# Tuning a minibinder against a RimI-like acetylase

The target is a ribosomal protein S18 acetylase RimI-like enzyme from Pseudoteredinibacter, or possibly one domain of it.

Target sequence: MPNRKVHECHLDELNEAHWSLMLMADPDREVISNYLPDCRIFSVNTNGSPIALALLLGAESAYGKKLALSEGEAELINIAVILEQQGKGLAKQLIQHCIEVGRQDGLRSLWIGTGNSSLSQLALYQKMGFRLHHIVPDYFSEYPETIIENGIECLDMLRLQLRFECEVSDVRTEN

Starting minibinder, 63 residues: SELEELYERSLRQFRFQYRIRLRAAGAGDNSPESREKRRRIRREMAEFWAQQFLRAAAAILAR

In silico complex, binder last:
């Protein structure tokens, strides 16, 4: 299917399908509304409808400064794939696109977070060049129900970072 | 089955996101206010994730 290209969306293109995707990754519409205007928005579409979405938040934005992102950094703050299309490489495709955009834009680093029990996400991000940076202990631990994933209790937020080591002018020779 | 796997994935994602939402809302203690907030949040999110599951299930069955 040759129509699986990554599309960069303008804010006024977003409809309820886009919002449903964003809400899968972040369940608070008000929180999303606070950072969404500061993000670059990338989707993968089928038949004119998004099936996967990623939001890339820059450090120079108002919300990026609130998160204490340093100059030249960005964060993949929201990534989601509709349920029936999960496990088919769409998240990888969007993350790879954001890496290429960040490299071309001269970013110093890119951030992503995941839970300590989310082993497939942790494996994917490391295979893509992200490295474990630090842990936010007990991020998930203070609520009545225990989440066990892969036989592991979900407790901590893991923060991963990809550093762009090359100067922007030399990146294009790789592809 | 594919539908059983879909249901399990949707349920895991619901439970994971529910905790994030509770943390953001400060609704983790046992006060009457927090218990009411948790009930409201759970209802809203359960409805959302049920809709995601039903759409995905319909798409699978239409194949």
């Amino acid at each position: 299917m040759p129509n699986r290209k990554v599309h960069e969306c303008h804010l006024d293109e977003l409809n309820e399908a886009h919002w449903s995707l964003m809400l899968m990754a972040d369940p608070d519409r008000e929180v999303i509304s606070n950072y969404l205007p500061d993000c670059r928005i990338f989707s993968v579409n089928t038949n004119g409808s998004p099936i996967a979405l990623a939001l890339l938040l820059g450090a120079e934005s108002a919300y990026g400064k609130k998160l204490a992102l340093s100059e030249g950094e960005a964060e993949l703050i929201n990534i989601a794939v509709i349920l029936e299309q999960q496990g088919k490489g769409l998240a990888k495709q969007l993350i790879q696109h954001c890496i290429e955009v960040g490299r071309q834009d001269g970013l110093r680093s890119l951030w992503i977070g995941t839970g300590n029990s989310s082993l497939s996400q942790l494996a994917l991000y490391q295979k893509m060049g992200f490295r474990l940076h630090h842990i936010v202990p007990d991020y998930f631990s203070e609520y009545p129900e225990t989440i066990i994933e892969n036989g592991i209790e979900c407790l901590d937020m893991l923060r991963l970072q990809l550093r762009f080591e090359c100067e922007v002018s030399d990146v294009r020779t790789e592809n | 089955s594919e539908l059983e796997e879909l249901y399990e994935r949707s349920l895991r994602q619901f439970r994971f996101q529910y905790r994030i939402r509770l943390r953001a809302a400060g609704a983790g203690d046992n006060s009457p206010e927090s218990r009411e907030k948790r009930r409201r949040i759970r209802r809203e999110m359960a409805e959302f994730w049920a809709q995601q599951f039903l759409r995905a299930a319909a798409a699978i069955l239409a194949r």

The binder meets the site with two helices. The first runs from target L83 and Q86, past target P27, to a patch formed by target Y139, F140, Y143, E145, I147 and C154. The second covers target S20, L23, M24, L83 and E84, and its R42 forms a salt bridge with target E145.

All structures and outcomes here are computed rather than measured, with each effect drawn from comparing predicted interfaces. Each candidate mutates the best design so far and is judged against it.

Candidate 1. I20M, in the first helix, leaves predicted affinity about the same. Isoleucine rests against target P27 and F140, while methionine reaches Y139 and F140. This looks like an even trade of nonpolar contacts, and the starting design stays.

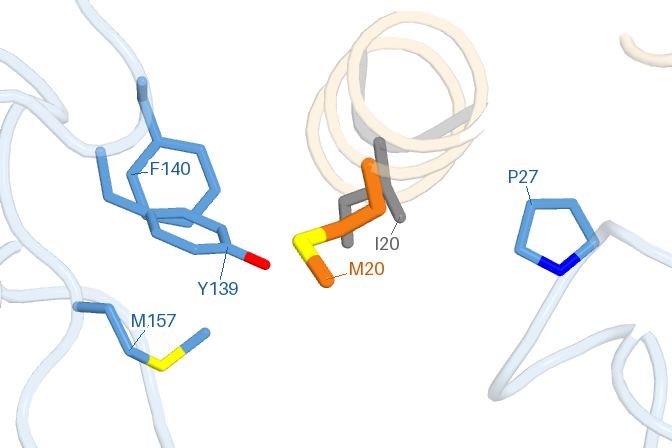
I20M, with the old side chain in gray, the new one in orange, and target P27, Y139 and F140 in blue. In every panel, a dashed line is a polar contact in that particular model; some don't hold up in repeat predictions, and the text doesn't count them.

Candidate 2. F16W/R42L/F48Y is predicted to impair binding severely. The mutations enlarge the ring lying against target F140 and C154, remove the charge paired with target E145, and add a hydroxyl beside target S20, L23 and M24. No reliable bound arrangement emerges, so there are no new contacts to show which matters most.

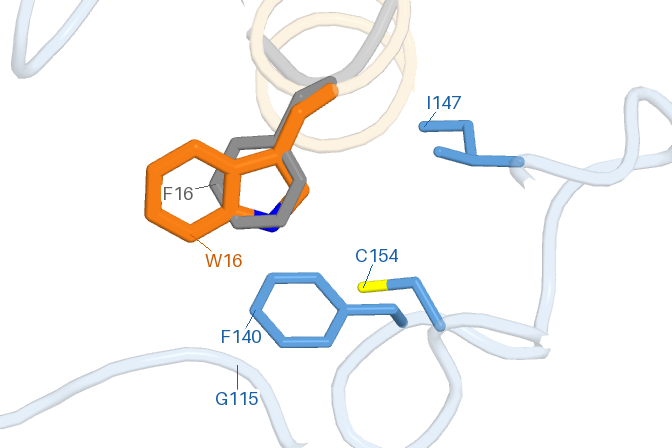
F16W beside target F140, I147 and C154.

Candidate 3. With R19N/I20M/A24R, predicted affinity increases. Binder A24 had no stable partner, but arginine reaches out to form a salt bridge with target D26 and lie against V31. Binder N19 preserves the hydrogen bond to the backbone of target E145, and M20 sits on target P27. The new charge pair is a plausible source of the gain, though it is not tested alone. All three mutations carry forward.

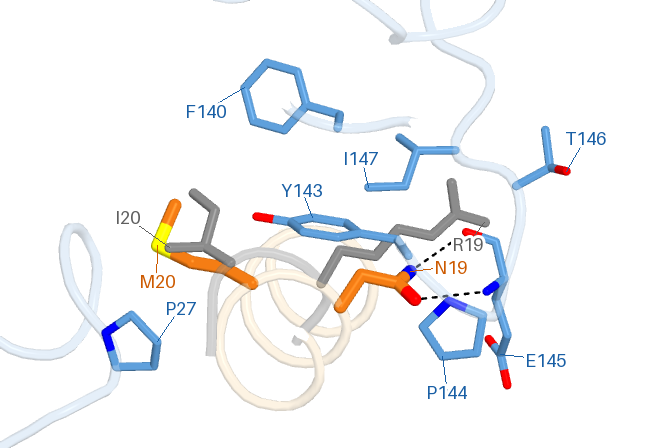
R19N and I20M among target P27, F140, Y143, E145 and I147.

Candidate 4. Predicted affinity decreases sharply with F16L/R42I/W49F. Binder F16 touched target F140, I147 and C154, whereas leucine retains only I147. In the second helix, I42 cannot pair with target E145, and the smaller F49 only grazes target M24. The losses probably add up, despite new hydrogen bonds to the target backbone elsewhere.

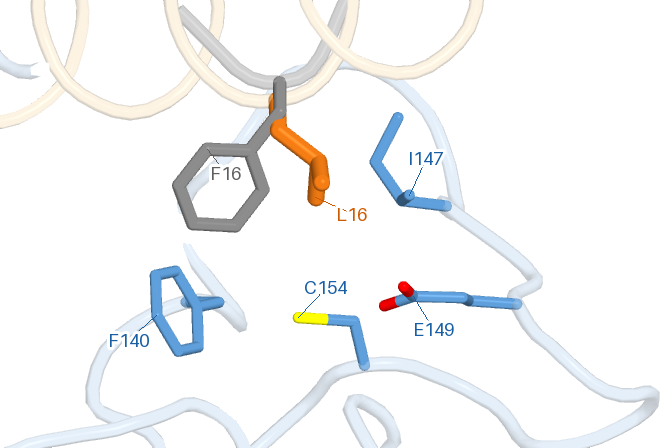
F16L with target F140, I147, E149 and C154.

Candidate 5. F16Y on its own is predicted to impair binding. Tyrosine meets the same target residues, F140, I147 and C154, and binder R15 even gains a salt bridge to target E145, so the contacts do not explain the decline. One possibility is that a hydroxyl is costly to bury in this largely nonpolar patch.

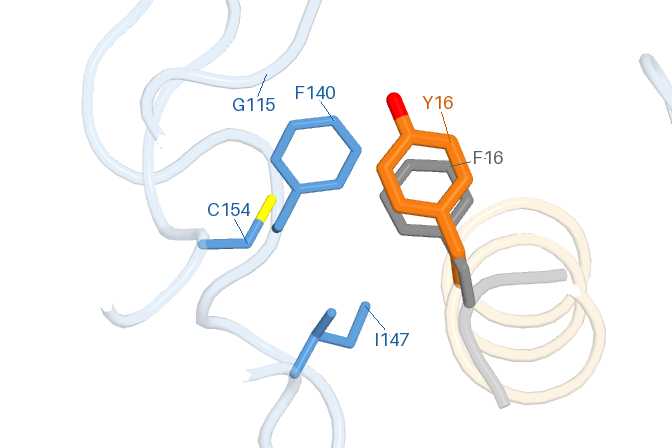
F16Y next to target G115, F140, I147 and C154.

Candidate 6. S10T is predicted to improve binding. Serine, early in the first helix, only brushes target L83, while threonine packs against it. The extra methyl group probably fills a small gap beside the leucine. Binder R21 also regains contact with target D28, and T10 is kept.

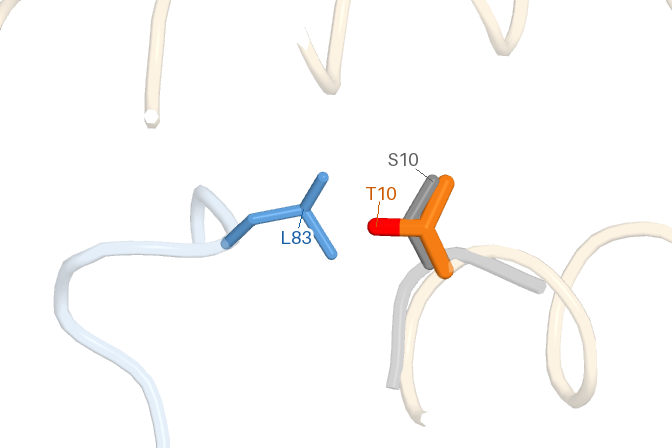
S10T facing target L83.

Candidate 7. With F48Y in the second helix, predicted affinity decreases. Tyrosine still lies on target L23 and M24 and adds hydrogen bonds to the backbone of target S20 and M24, while binder R21 loses target D28. The new bonds may not repay the cost of stripping water from the hydroxyl, so extra hydrogen bonds need not mean a better interface.

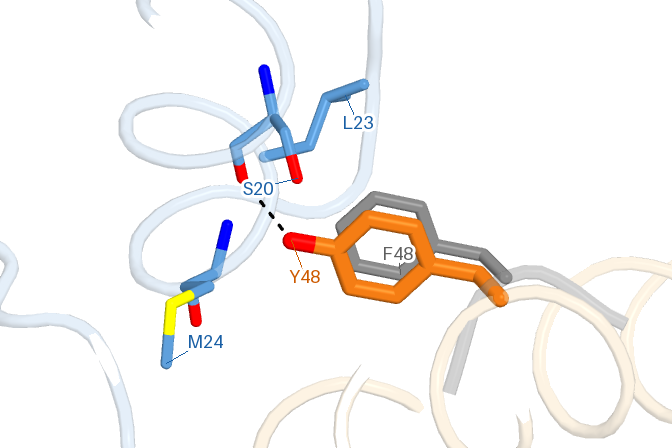
F48Y against target S20, L23 and M24.

Candidate 8. R12E/Q17N/M20I/R23P brings a large decrease in predicted affinity. Binder E12 puts a negative charge near target E149. P23 gives up arginine's hydrogen bonds to the backbone of target D138 and Y139, and proline may also distort the helix. Although I20 finds target F140, Y143 and I147, binder N17 packs less than glutamine did, and R24 loses its salt bridge to target D26. No single mutation can take the blame.

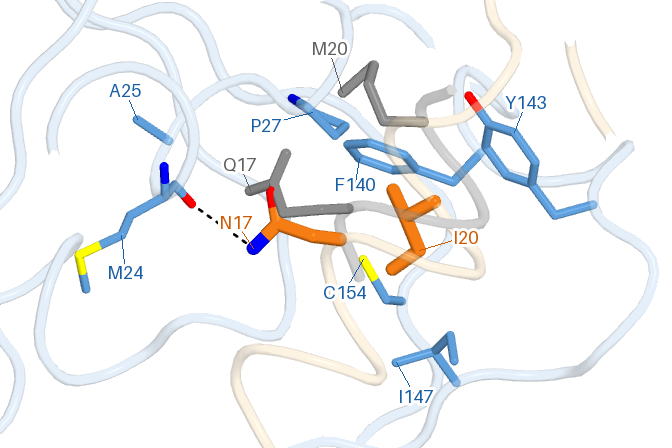
Q17N and M20I with target M24, P27, F140, Y143 and I147.

Candidate 9. Q17N/Q52L/A58R is predicted to impair binding greatly. Binder Q17 had bonded to the backbone of target M24 and leaned on A25 and P27. Binder Q52 only skimmed the target, and A58 had no lasting contact. The variant cannot be placed on the target with confidence, which leaves the cause open.

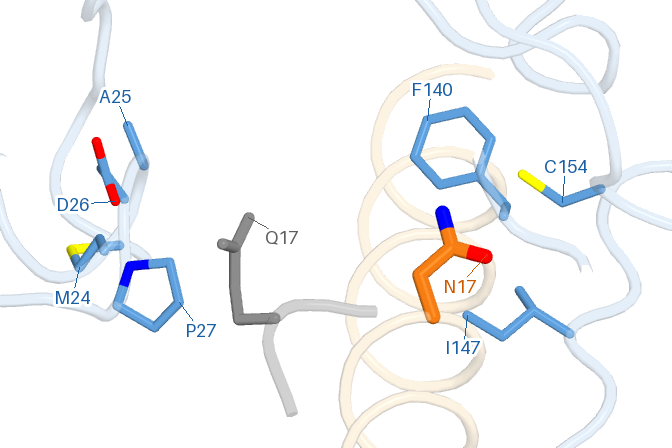
Q17N, overlaid on the earlier design's pose, near target M24, A25 and P27.

Candidate 10. R15K makes no appreciable difference to predicted affinity. Both side chains are positive and lie at the fringe of target E145 and I147, with lysine also brushing T146. So mild a swap at so loose a contact plausibly matters little, and it is not adopted.

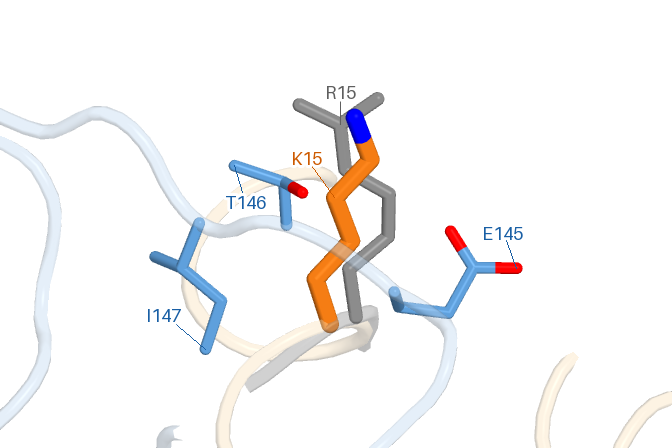
R15K alongside target E145, T146 and I147.

Candidate 11. For F16N/R42I/W49F/R55F, predicted affinity decreases steeply. A small polar residue replaces the ring on target F140, I147 and C154, the charge paired with target E145 disappears, and the ring on target M24 shrinks. Binder R55 had no regular partner. Without a trustworthy modelled complex, lost packing and charge pairing are only likely explanations.

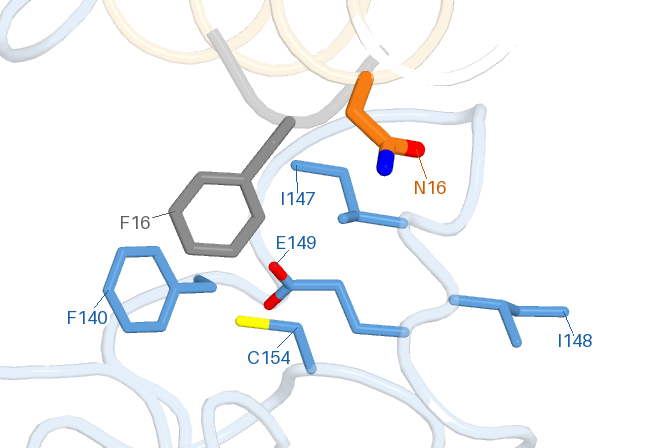
F16N amid target F140, I147, E149 and C154.

Candidate 12. Shortening a second-helix amide with Q52N is predicted to impair binding. Both versions make only glancing contact with target S20, M24 and L83, so the local contacts offer no explanation. Binder Q17 does lose its packing against target A25, which may reflect a small shift in how the helices sit.

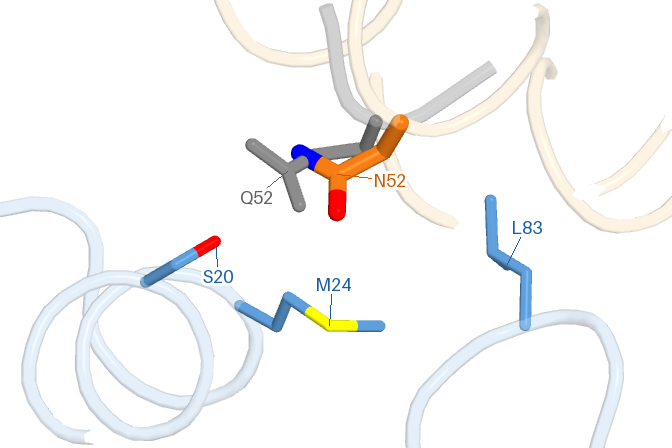
Q52N near target S20, M24 and L83.

Candidate 13. With R12V/R15K/Q17N/R23K, predicted affinity increases. Binder V12 still touches target E149, and K15 settles onto target I147. N17 holds the backbone hydrogen bond to target M24, while K23 keeps the one to target Y139 and lies against Y143. Binder N19 and W49 gain contacts too, so the shorter side chains may let the binder seat more closely. All four carry forward and share the credit, since R15K alone was neutral and the others are never isolated.

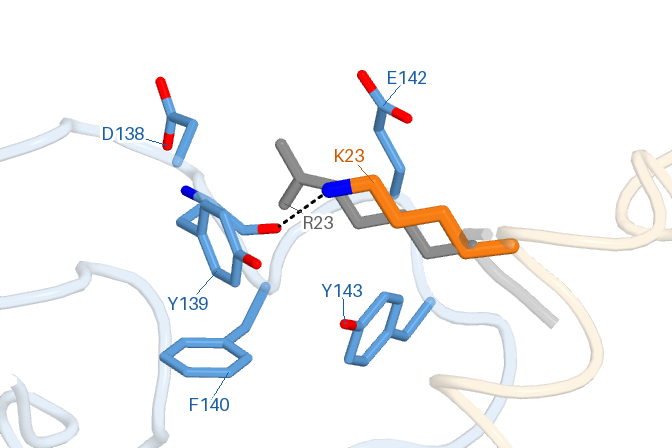
R23K with target D138, Y139 and Y143.

Candidate 14. G28L, in the loop between the binder's helices, leaves predicted affinity essentially unchanged. Leucine reaches target P144 where glycine had no consistent contact, but binder K23 loses its hydrogen bond to target Y139. The two effects may cancel, and glycine stays.

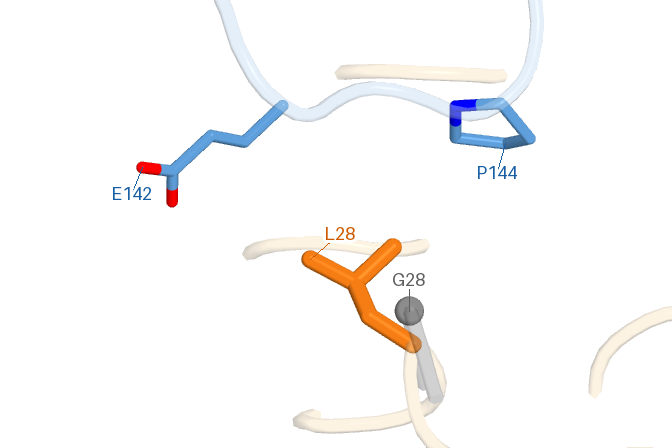
G28L beside target E142 and P144.

Candidate 15. V12E/M20I/R24A/R55A is predicted to impair binding drastically. It removes the arginine paired with target D26, puts an acid at the position facing target E149, and reshapes the side chain on target P27. Binder R55 had only grazed target E84. Poorer charge matching is a reasonable guess, but no dependable pose is available to check it.

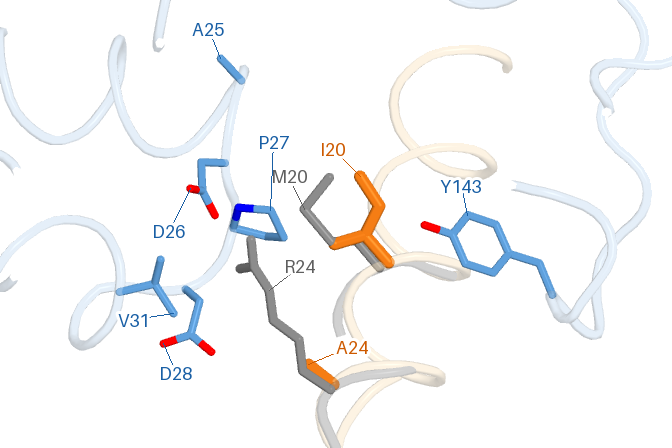
R24A and M20I, overlaid on the earlier design's pose, with target D26, P27, D28 and V31.

Candidate 16. Predicted affinity decreases by a wide margin with T10I/N19Q/R24H/A56G. Binder I10 still meets target L83, and Q19 bonds to the backbone of target E142 and E145. However, H24 keeps only target V31, losing the D26 salt bridge, and G56 largely gives up target L83 and E84. These losses, along with glycine's tendency to loosen a helix, may account for the drop.

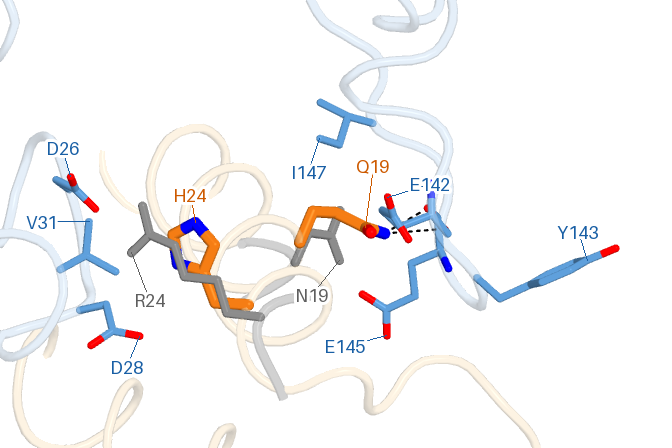
N19Q and R24H among target D26, V31, E142, E145 and I147.

The best design overall is candidate 13, which carries S10T/R12V/R15K/Q17N/R19N/I20M/R23K/A24R, all in the first helix. Its interface is modelled with confidence, and its predicted affinity is far higher than that of the starting design.

Final sequence: SELEELYERTLVQFKFNYNMRLKRAGAGDNSPESREKRRRIRREMAEFWAQQFLRAAAAILAR

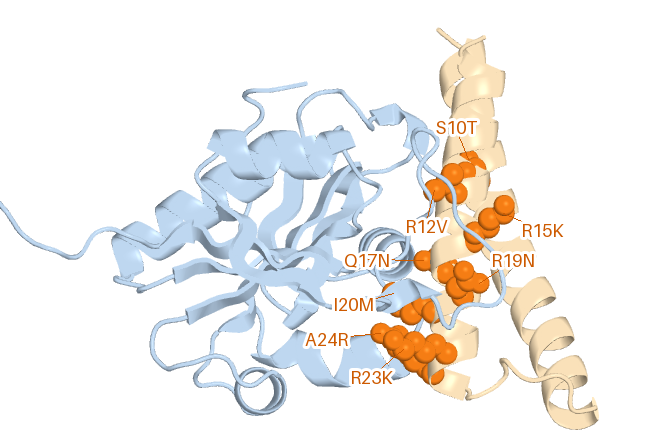
The final complex, with the target in pale blue, the binder in pale orange, and side chains that differ from the start as orange spheres.

For this target, the predictions favor a nonpolar core with polar contacts around it. The clearest evidence comes from single mutations. Phenylalanine is preferred over tyrosine both at binder position 16, against target F140, I147 and C154, and at position 48, against target L23 and M24. Threonine beats serine at position 10 beside target L83, and glutamine beats asparagine at 52.

Support for the remaining positions comes from combined mutations and is less direct. The predictions favor arginines at binder 24 and 42 to pair with target D26 and E145, tryptophan at 49 on target M24, and alanine at 56 against target L83 and E84. They also favor hydrogen-bond donors at 17, 19 and 23 that reach the target backbone. The least favored designs shrink or enlarge binder F16, remove either salt bridge, place an acid near target E149, or put proline or glycine into a contacting helix.